# A nanobody interface on a Fido domain-containing protein

The surface that the nanobody covers on its target, a Fido domain-containing protein, is largely helical. It combines exposed hydrophobic side chains with acidic and basic residues, and loops run along its edges.

Target sequence: MPEGLTLAEVLELHDRQIARYGGSSGLREPGLLESALAQPTQELFGQARYPSVPAQAAAYLYFISRAHAFVDANKRTALNCALVWLALHGLRLTLTPDEVFDLTLQVAQGHFSLGEVIERFEGAT

Starting nanobody sequence: QVQLQESGGGLVQAGGSLRLSCAASGSTDYIFLLGWYRQAPGKQREFVAISFFGRSRLAGSVKGRFTISRDNAKNTVYLQMNSLEPEDTAVYYCNVRLFFDRYWGQGTQVTVSA

All structures are computed, and each effect described here rests on a model's assessment of the predicted interface, not on a measurement. Residues are numbered sequentially along each chain, without an antibody numbering scheme. Each step edits the binder and compares the result with the parent, the best design up to that point.

## CDR3 and the helical face

The first step changes L to E at position 98, in CDR3. By the model's reckoning, the variant is a stronger binder than the parent. Leucine only grazes target R20, whereas glutamate lies against it and forms a salt bridge with target R16. An acid plausibly suits this basic patch better, even though a few contacts elsewhere lapse. E98 is carried forward.

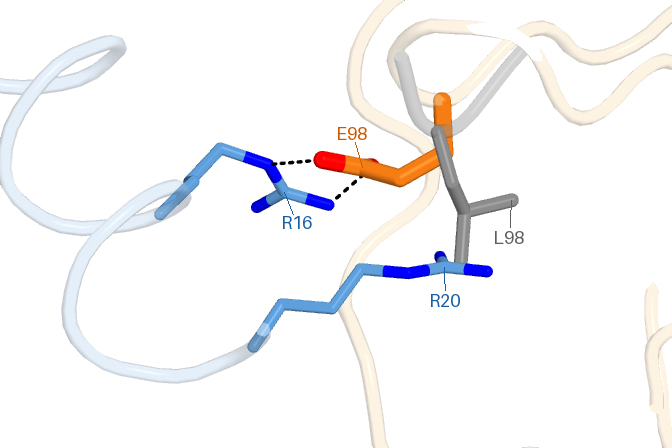
L to E at position 98 beside target R16 and R20, with the old side chain gray, the new one orange and target residues blue. Here and below, any dashes link polar atoms that lie close in one sampled model; the text goes by what most predictions agree on, which may be fewer bonds.

With R to G at position 97, recognition of the target is predicted to deteriorate. Arginine rests against target A87, a contact glycine cannot supply, and nearby binder F99 loses target Q17 and L79. Glycine may also loosen the loop. The parent stays.

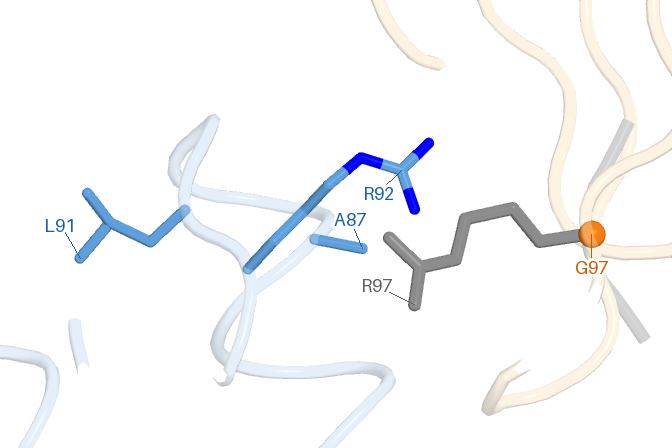
R to G at position 97, with target A87, L91 and R92.

The next step combines F to Y at position 32, I to H at 50, F to Y at 99 and D to T at 101. The computed verdict is a probable impairment. Y32 loses target E12, and H50 all but leaves target A87 and L88. Y99 gains hydrogen bonds to target Q17 and the R76 backbone but gives up L79 and F101, while T101 loses the salt bridge to target R20. Reduced hydrophobic packing and charge pairing could both contribute, and no edit is singled out or kept.

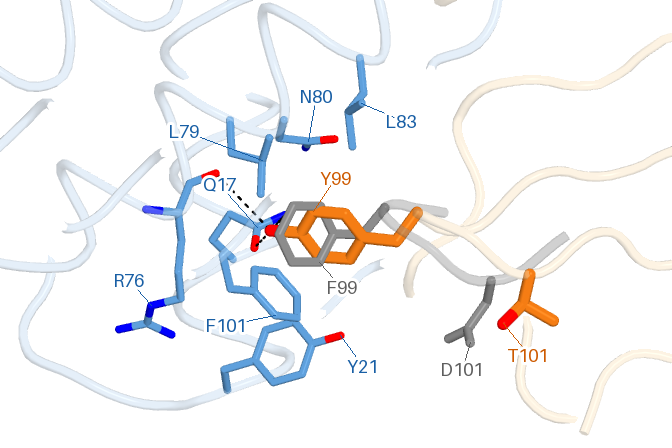
F to Y at position 99 and D to T at 101, with target Q17, Y21, R76, L79, N80, L83 and F101.

## The loops around the hydrophobic surface

Changing R to N at position 57, in CDR2, gives a stronger binder in the model. Both residues hydrogen-bond to the backbone of target L88, and only arginine also touches H89. The contacts do not explain the gain, although a shorter side chain may make the same bond at less cost in flexibility. N57 joins the parent.

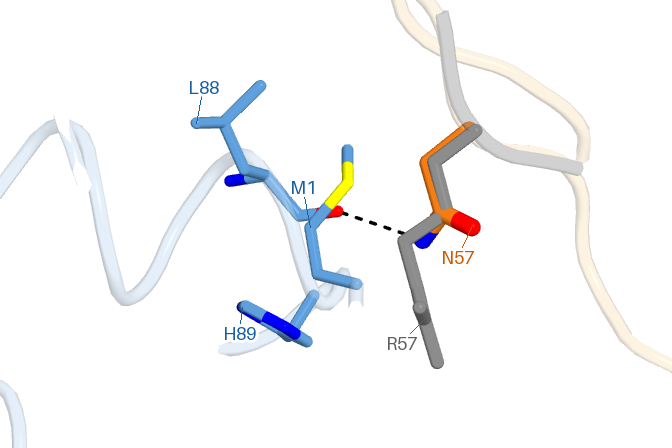
R to N at position 57, with target M1, L88 and H89.

Should F become W at position 32, in CDR1, recognition is expected to remain about the same. Phenylalanine meets target E12, L13 and R16, while tryptophan keeps only R16. Small gains by binder Y30, L33 and R55 may compensate. The edit is not adopted.

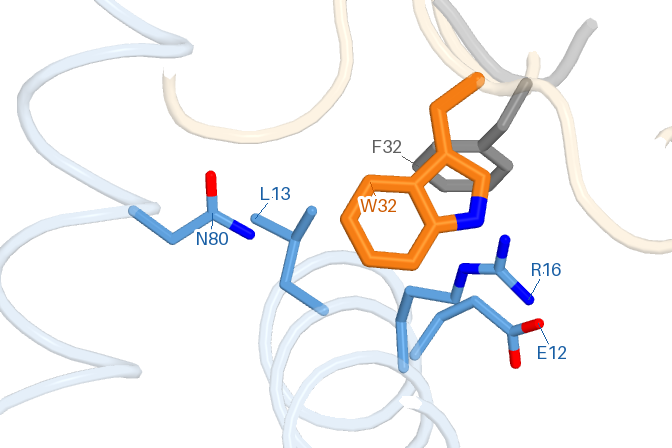
F to W at position 32, with target E12, L13, R16 and N80.

F to H at position 99 is a probable impairment, according to the model. Phenylalanine spans target Q17, Y21, L79, N80, L83 and F101. Histidine retains Y21 but shifts toward R16 and R20, and binder E98 loses its salt bridge to target R16. The smaller, more polar ring appears ill suited to this largely hydrophobic site, and F99 stays.

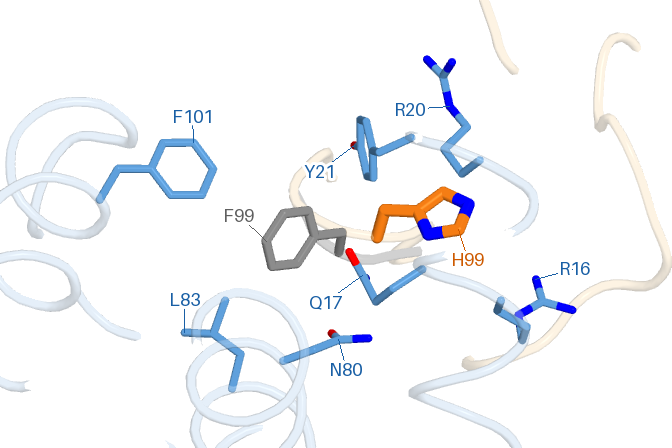
F to H at position 99, with target R16, Q17, R20, Y21, N80, L83 and F101.

The following variant carries Y to A at position 30, S to Q at 56, F to Q at 100 and D to N at 101. It is predicted to bind more weakly than the parent. Positions 30 and 56 have little contact to lose. F100, however, covers target L79, L83, P97, V100 and F101, of which glutamine keeps only P97, and N101 cannot preserve the salt bridge to target R20. These CDR3 losses are the likelier causes, though neither is isolated. The set is dropped.

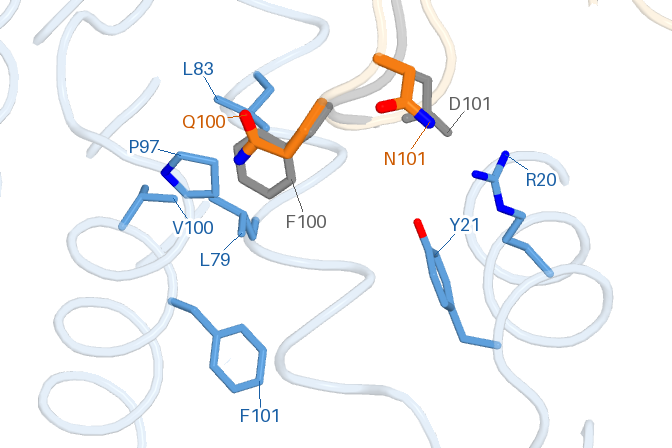
F to Q at position 100 and D to N at 101, with target R20, Y21, L79, L83, P97, V100 and F101.

With R to K at position 97, predicted recognition continues essentially unaltered. Lysine rests on target A87 as arginine does. Together with the glycine result, this suggests that having a side chain here matters more than having arginine's particular head group. The parent keeps R97.

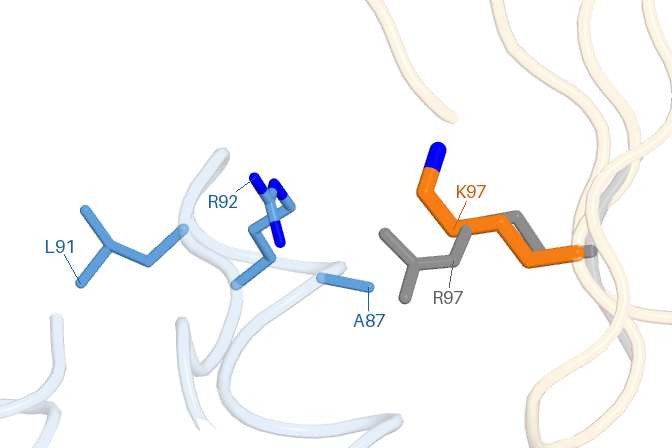
R to K at position 97, with target A87, L91 and R92.

F to L at both positions 32 and 53 is a probable improvement in the model. L32 keeps target R16 but loses E12 and L13, and L53 keeps target E9 and E12 but loses A8. Elsewhere, binder Y30 gains a backbone hydrogen bond to target R16, and binder R55 reaches target L88. Smaller side chains may let the loops settle against this polar stretch of helix. Both edits are carried forward, with their separate contributions unknown.

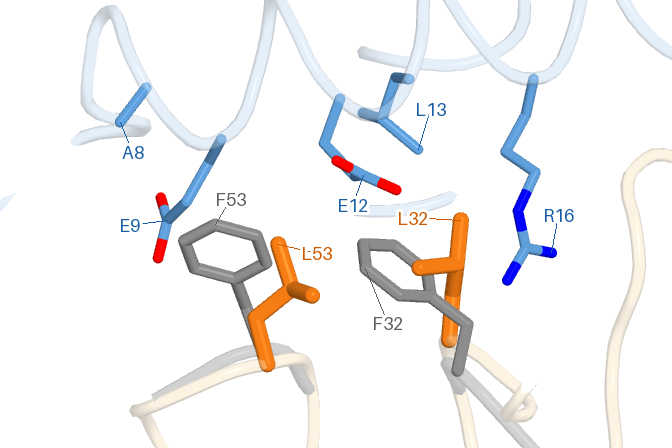
F to L at positions 32 and 53, with target A8, E9, E12, L13 and R16.

Pairing D to T at position 29 with F to L at 52 yields a weaker binder by the model's estimate. Position 29 only brushes target R16 with either residue. F52 bridges target E9, L13, V84 and L88, whereas leucine reaches only V84 and L88. The lost reach across neighboring helices is the more visible explanation, and neither edit is kept.

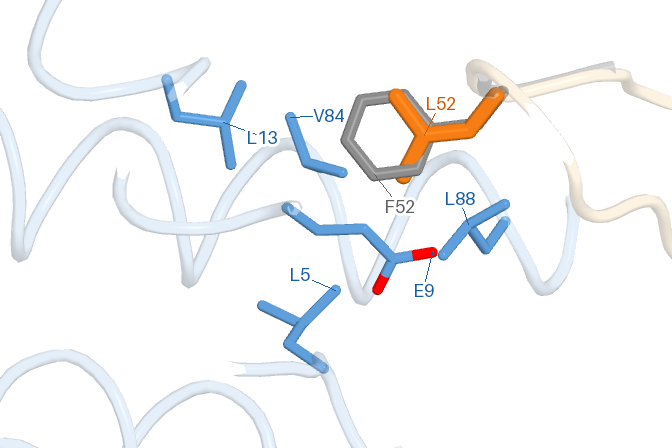
F to L at position 52, with target L5, E9, L13, V84 and L88.

If L becomes P at position 33, recognition is expected to hold roughly steady. Proline sits against target V84, which leucine scarcely reaches. CDR1 also exchanges contacts: binder D29 gains a salt bridge to target R16, while binder Y30 and L32 lose their hold on it. The changes seem to cancel, and L33 remains.

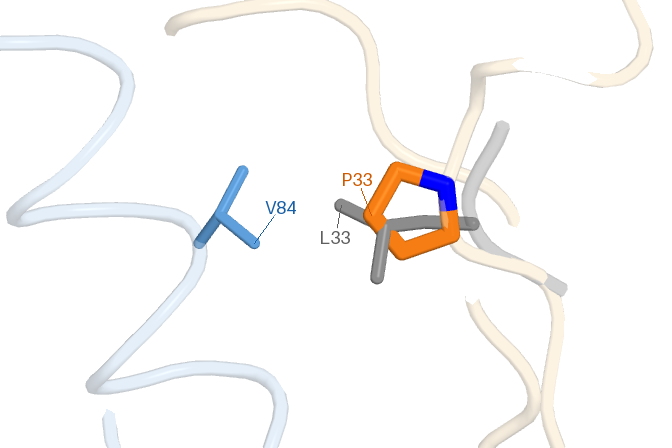
L to P at position 33, with target V84.

The next step makes I to A at position 31, L to M at 34, R to Q at 97 and F to L at 100. The model indicates a probable improvement. A31 and M34 make no lasting target contact, and Q97 lightly touches target L83 and A87. L100 gives up target L79 and P97 but keeps L83, V100 and F101, which the earlier glutamine lost. Binder D29 now forms a salt bridge with target R16 in place of binder E98, and binder L33 gains target A87. The loops may fit better overall, but no single edit can be credited. All are carried forward.

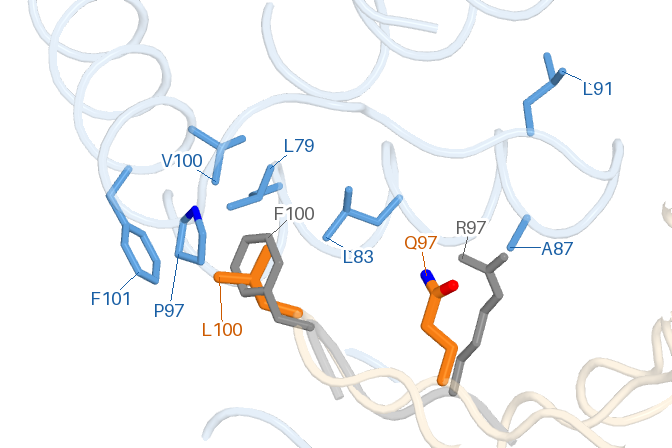
F to L at position 100 and R to Q at 97, with target L79, L83, A87, L91, P97, V100 and F101.

## CDR2 and the target's N-terminal region

With S to N at position 56, the modelled binder is about as good as the parent. Neither side chain holds a contact with the target, so the swap probably has little to act on. S56 stays.

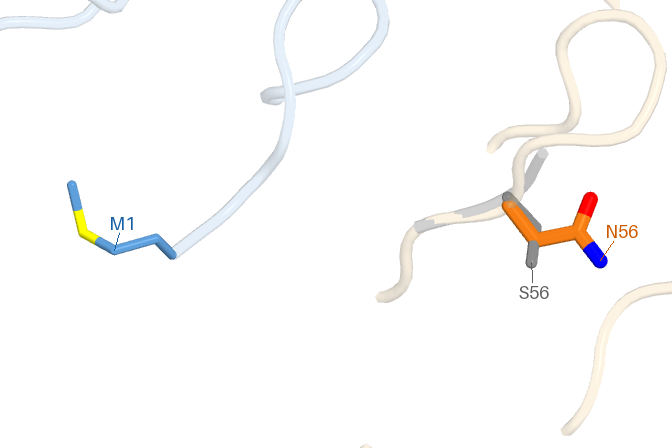
S to N at position 56, with target M1.

Should D to E at position 29 and R to L at 55 be made together, predicted recognition is little changed. E29 preserves the salt bridge to target R16 but approaches the like charge of E12. R55 forms a salt bridge with target E9, hydrogen-bonds to the G4 backbone and touches L88; leucine simply lies against P2 and E9. Those polar bonds appear dispensable, perhaps because they are exposed to water. The parent is retained.

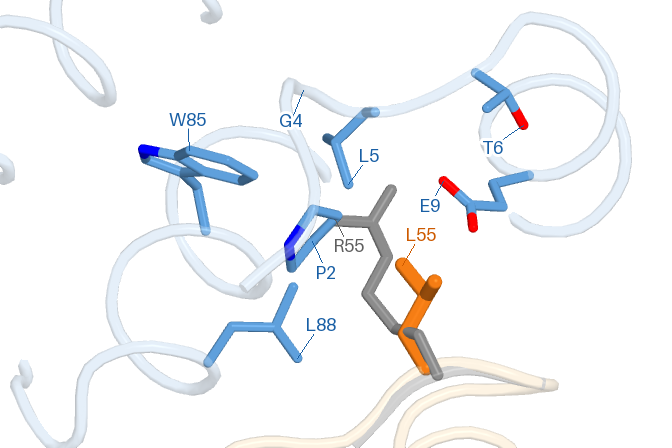
R to L at position 55, with target P2, G4, L5, T6, E9, W85 and L88.

Another step joins L to K at position 33, F to L at 52, R to V at 55 and F to R at 99. The computed result is a severe impairment. The model cannot place this variant reliably, so its contacts are unknown. In the parent, L33 covers target V84 and A87, and F99 sits against target L79, L83 and F101. Putting charges on these hydrophobic surfaces is a plausible cause, possibly compounded by the smaller residue at 52. The set is discarded.

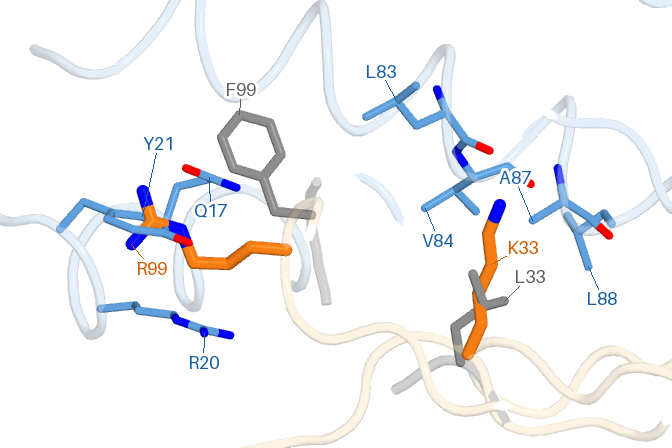
F to R at position 99 and L to K at 33, laid onto the parent's pose, with target Q17, R20, Y21, L83, V84, A87 and L88.

S to T at position 56 leaves predicted binding comparable to the parent's. Threonine, like serine and asparagine, stays clear of the target, and it is not adopted.

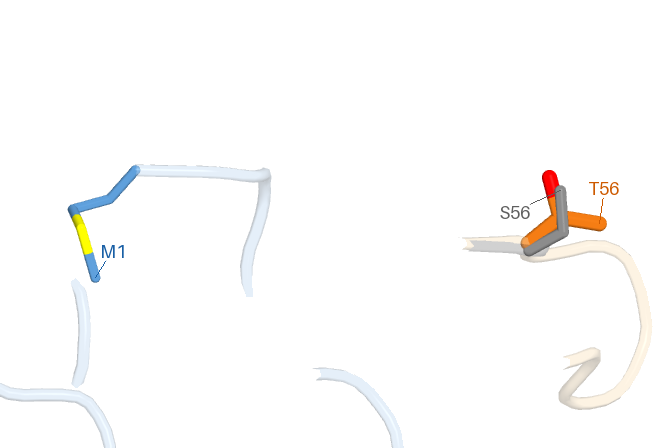
S to T at position 56, with target M1.

With R to D at position 55, recognition is expected to stay much as it is. Aspartate loses arginine's polar bonds, touches target P2 and sits near the like charge of E9. Tolerance of a charge reversal suggests that the salt bridge to E9 adds little. R55 remains in the parent.

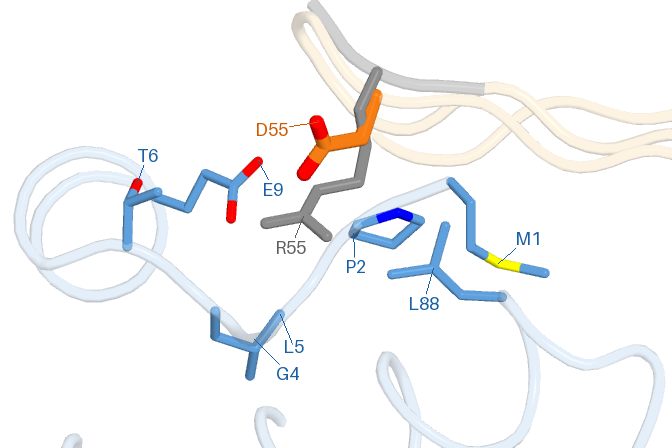
R to D at position 55, with target M1, P2, G4, L5, T6, E9 and L88.

Combining R to L at position 55 with N to W at 57 causes a large impairment in the model. L55 hardly reaches target E9, and W57 lies against target L88 without asparagine's hydrogen bond to its backbone. Because L55 is tolerated in an earlier pairing, suspicion falls on the bulky tryptophan and the lost bond, although the edits may interact. Neither is kept.

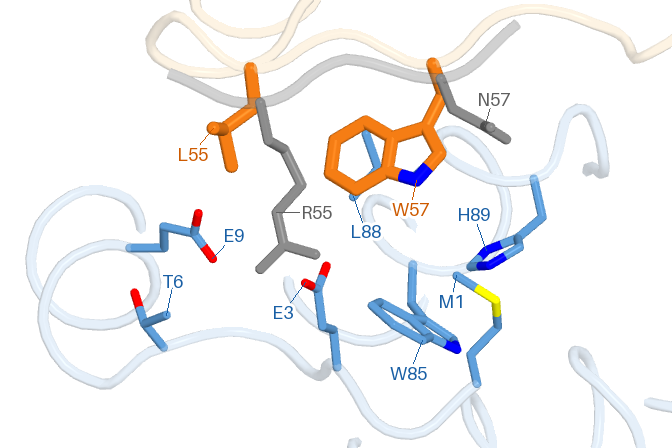
R to L at position 55 and N to W at 57, with target M1, E3, T6, E9, W85, L88 and H89.

## The interface as a whole

The best design carries A31, L32, M34, L53, N57, Q97, E98 and L100. It is predicted to bind far better than the starting nanobody, and the model is confident of its interface.

Final nanobody sequence: QVQLQESGGGLVQAGGSLRLSCAASGSTDYALLMGWYRQAPGKQREFVAISFLGRSNLAGSVKGRFTISRDNAKNTVYLQMNSLEPEDTAVYYCNVQEFLDRYWGQGTQVTVSA

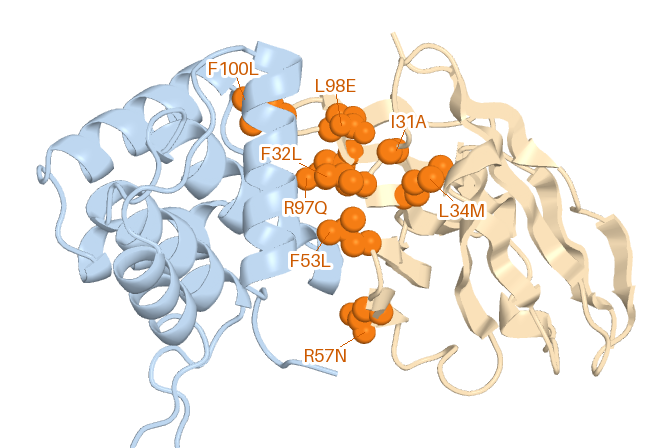
The final complex, with the target pale blue, the binder pale orange and side chains that differ from the start as orange spheres.

The predictions favor a hydrophobic center. Phenylalanine at binder position 99 covers target Y21, L79, L83 and F101, and leucine or phenylalanine at 100 extends the coverage to target V100. Binder F52 and a nonpolar residue at 33 cover the surface around target V84, while leucines at 32 and 53 suit the helix bearing target E9, E12 and R16.

At the border, the predictions favor acidic residues facing the target's arginines: in the best design, binder D29 pairs with target R16, and binder E98 and D101 with target R20. Position 57 does best with asparagine, bonded to the backbone of target L88, whereas 55 and 56 tolerate several side chains. The modelled results argue against polar or charged replacements at 99 and 100 and against glycine at 97. Less directly, since these edits come in combinations, they also argue against a charge at 33, a smaller residue at 52, tryptophan at 57 and loss of the acid at 101.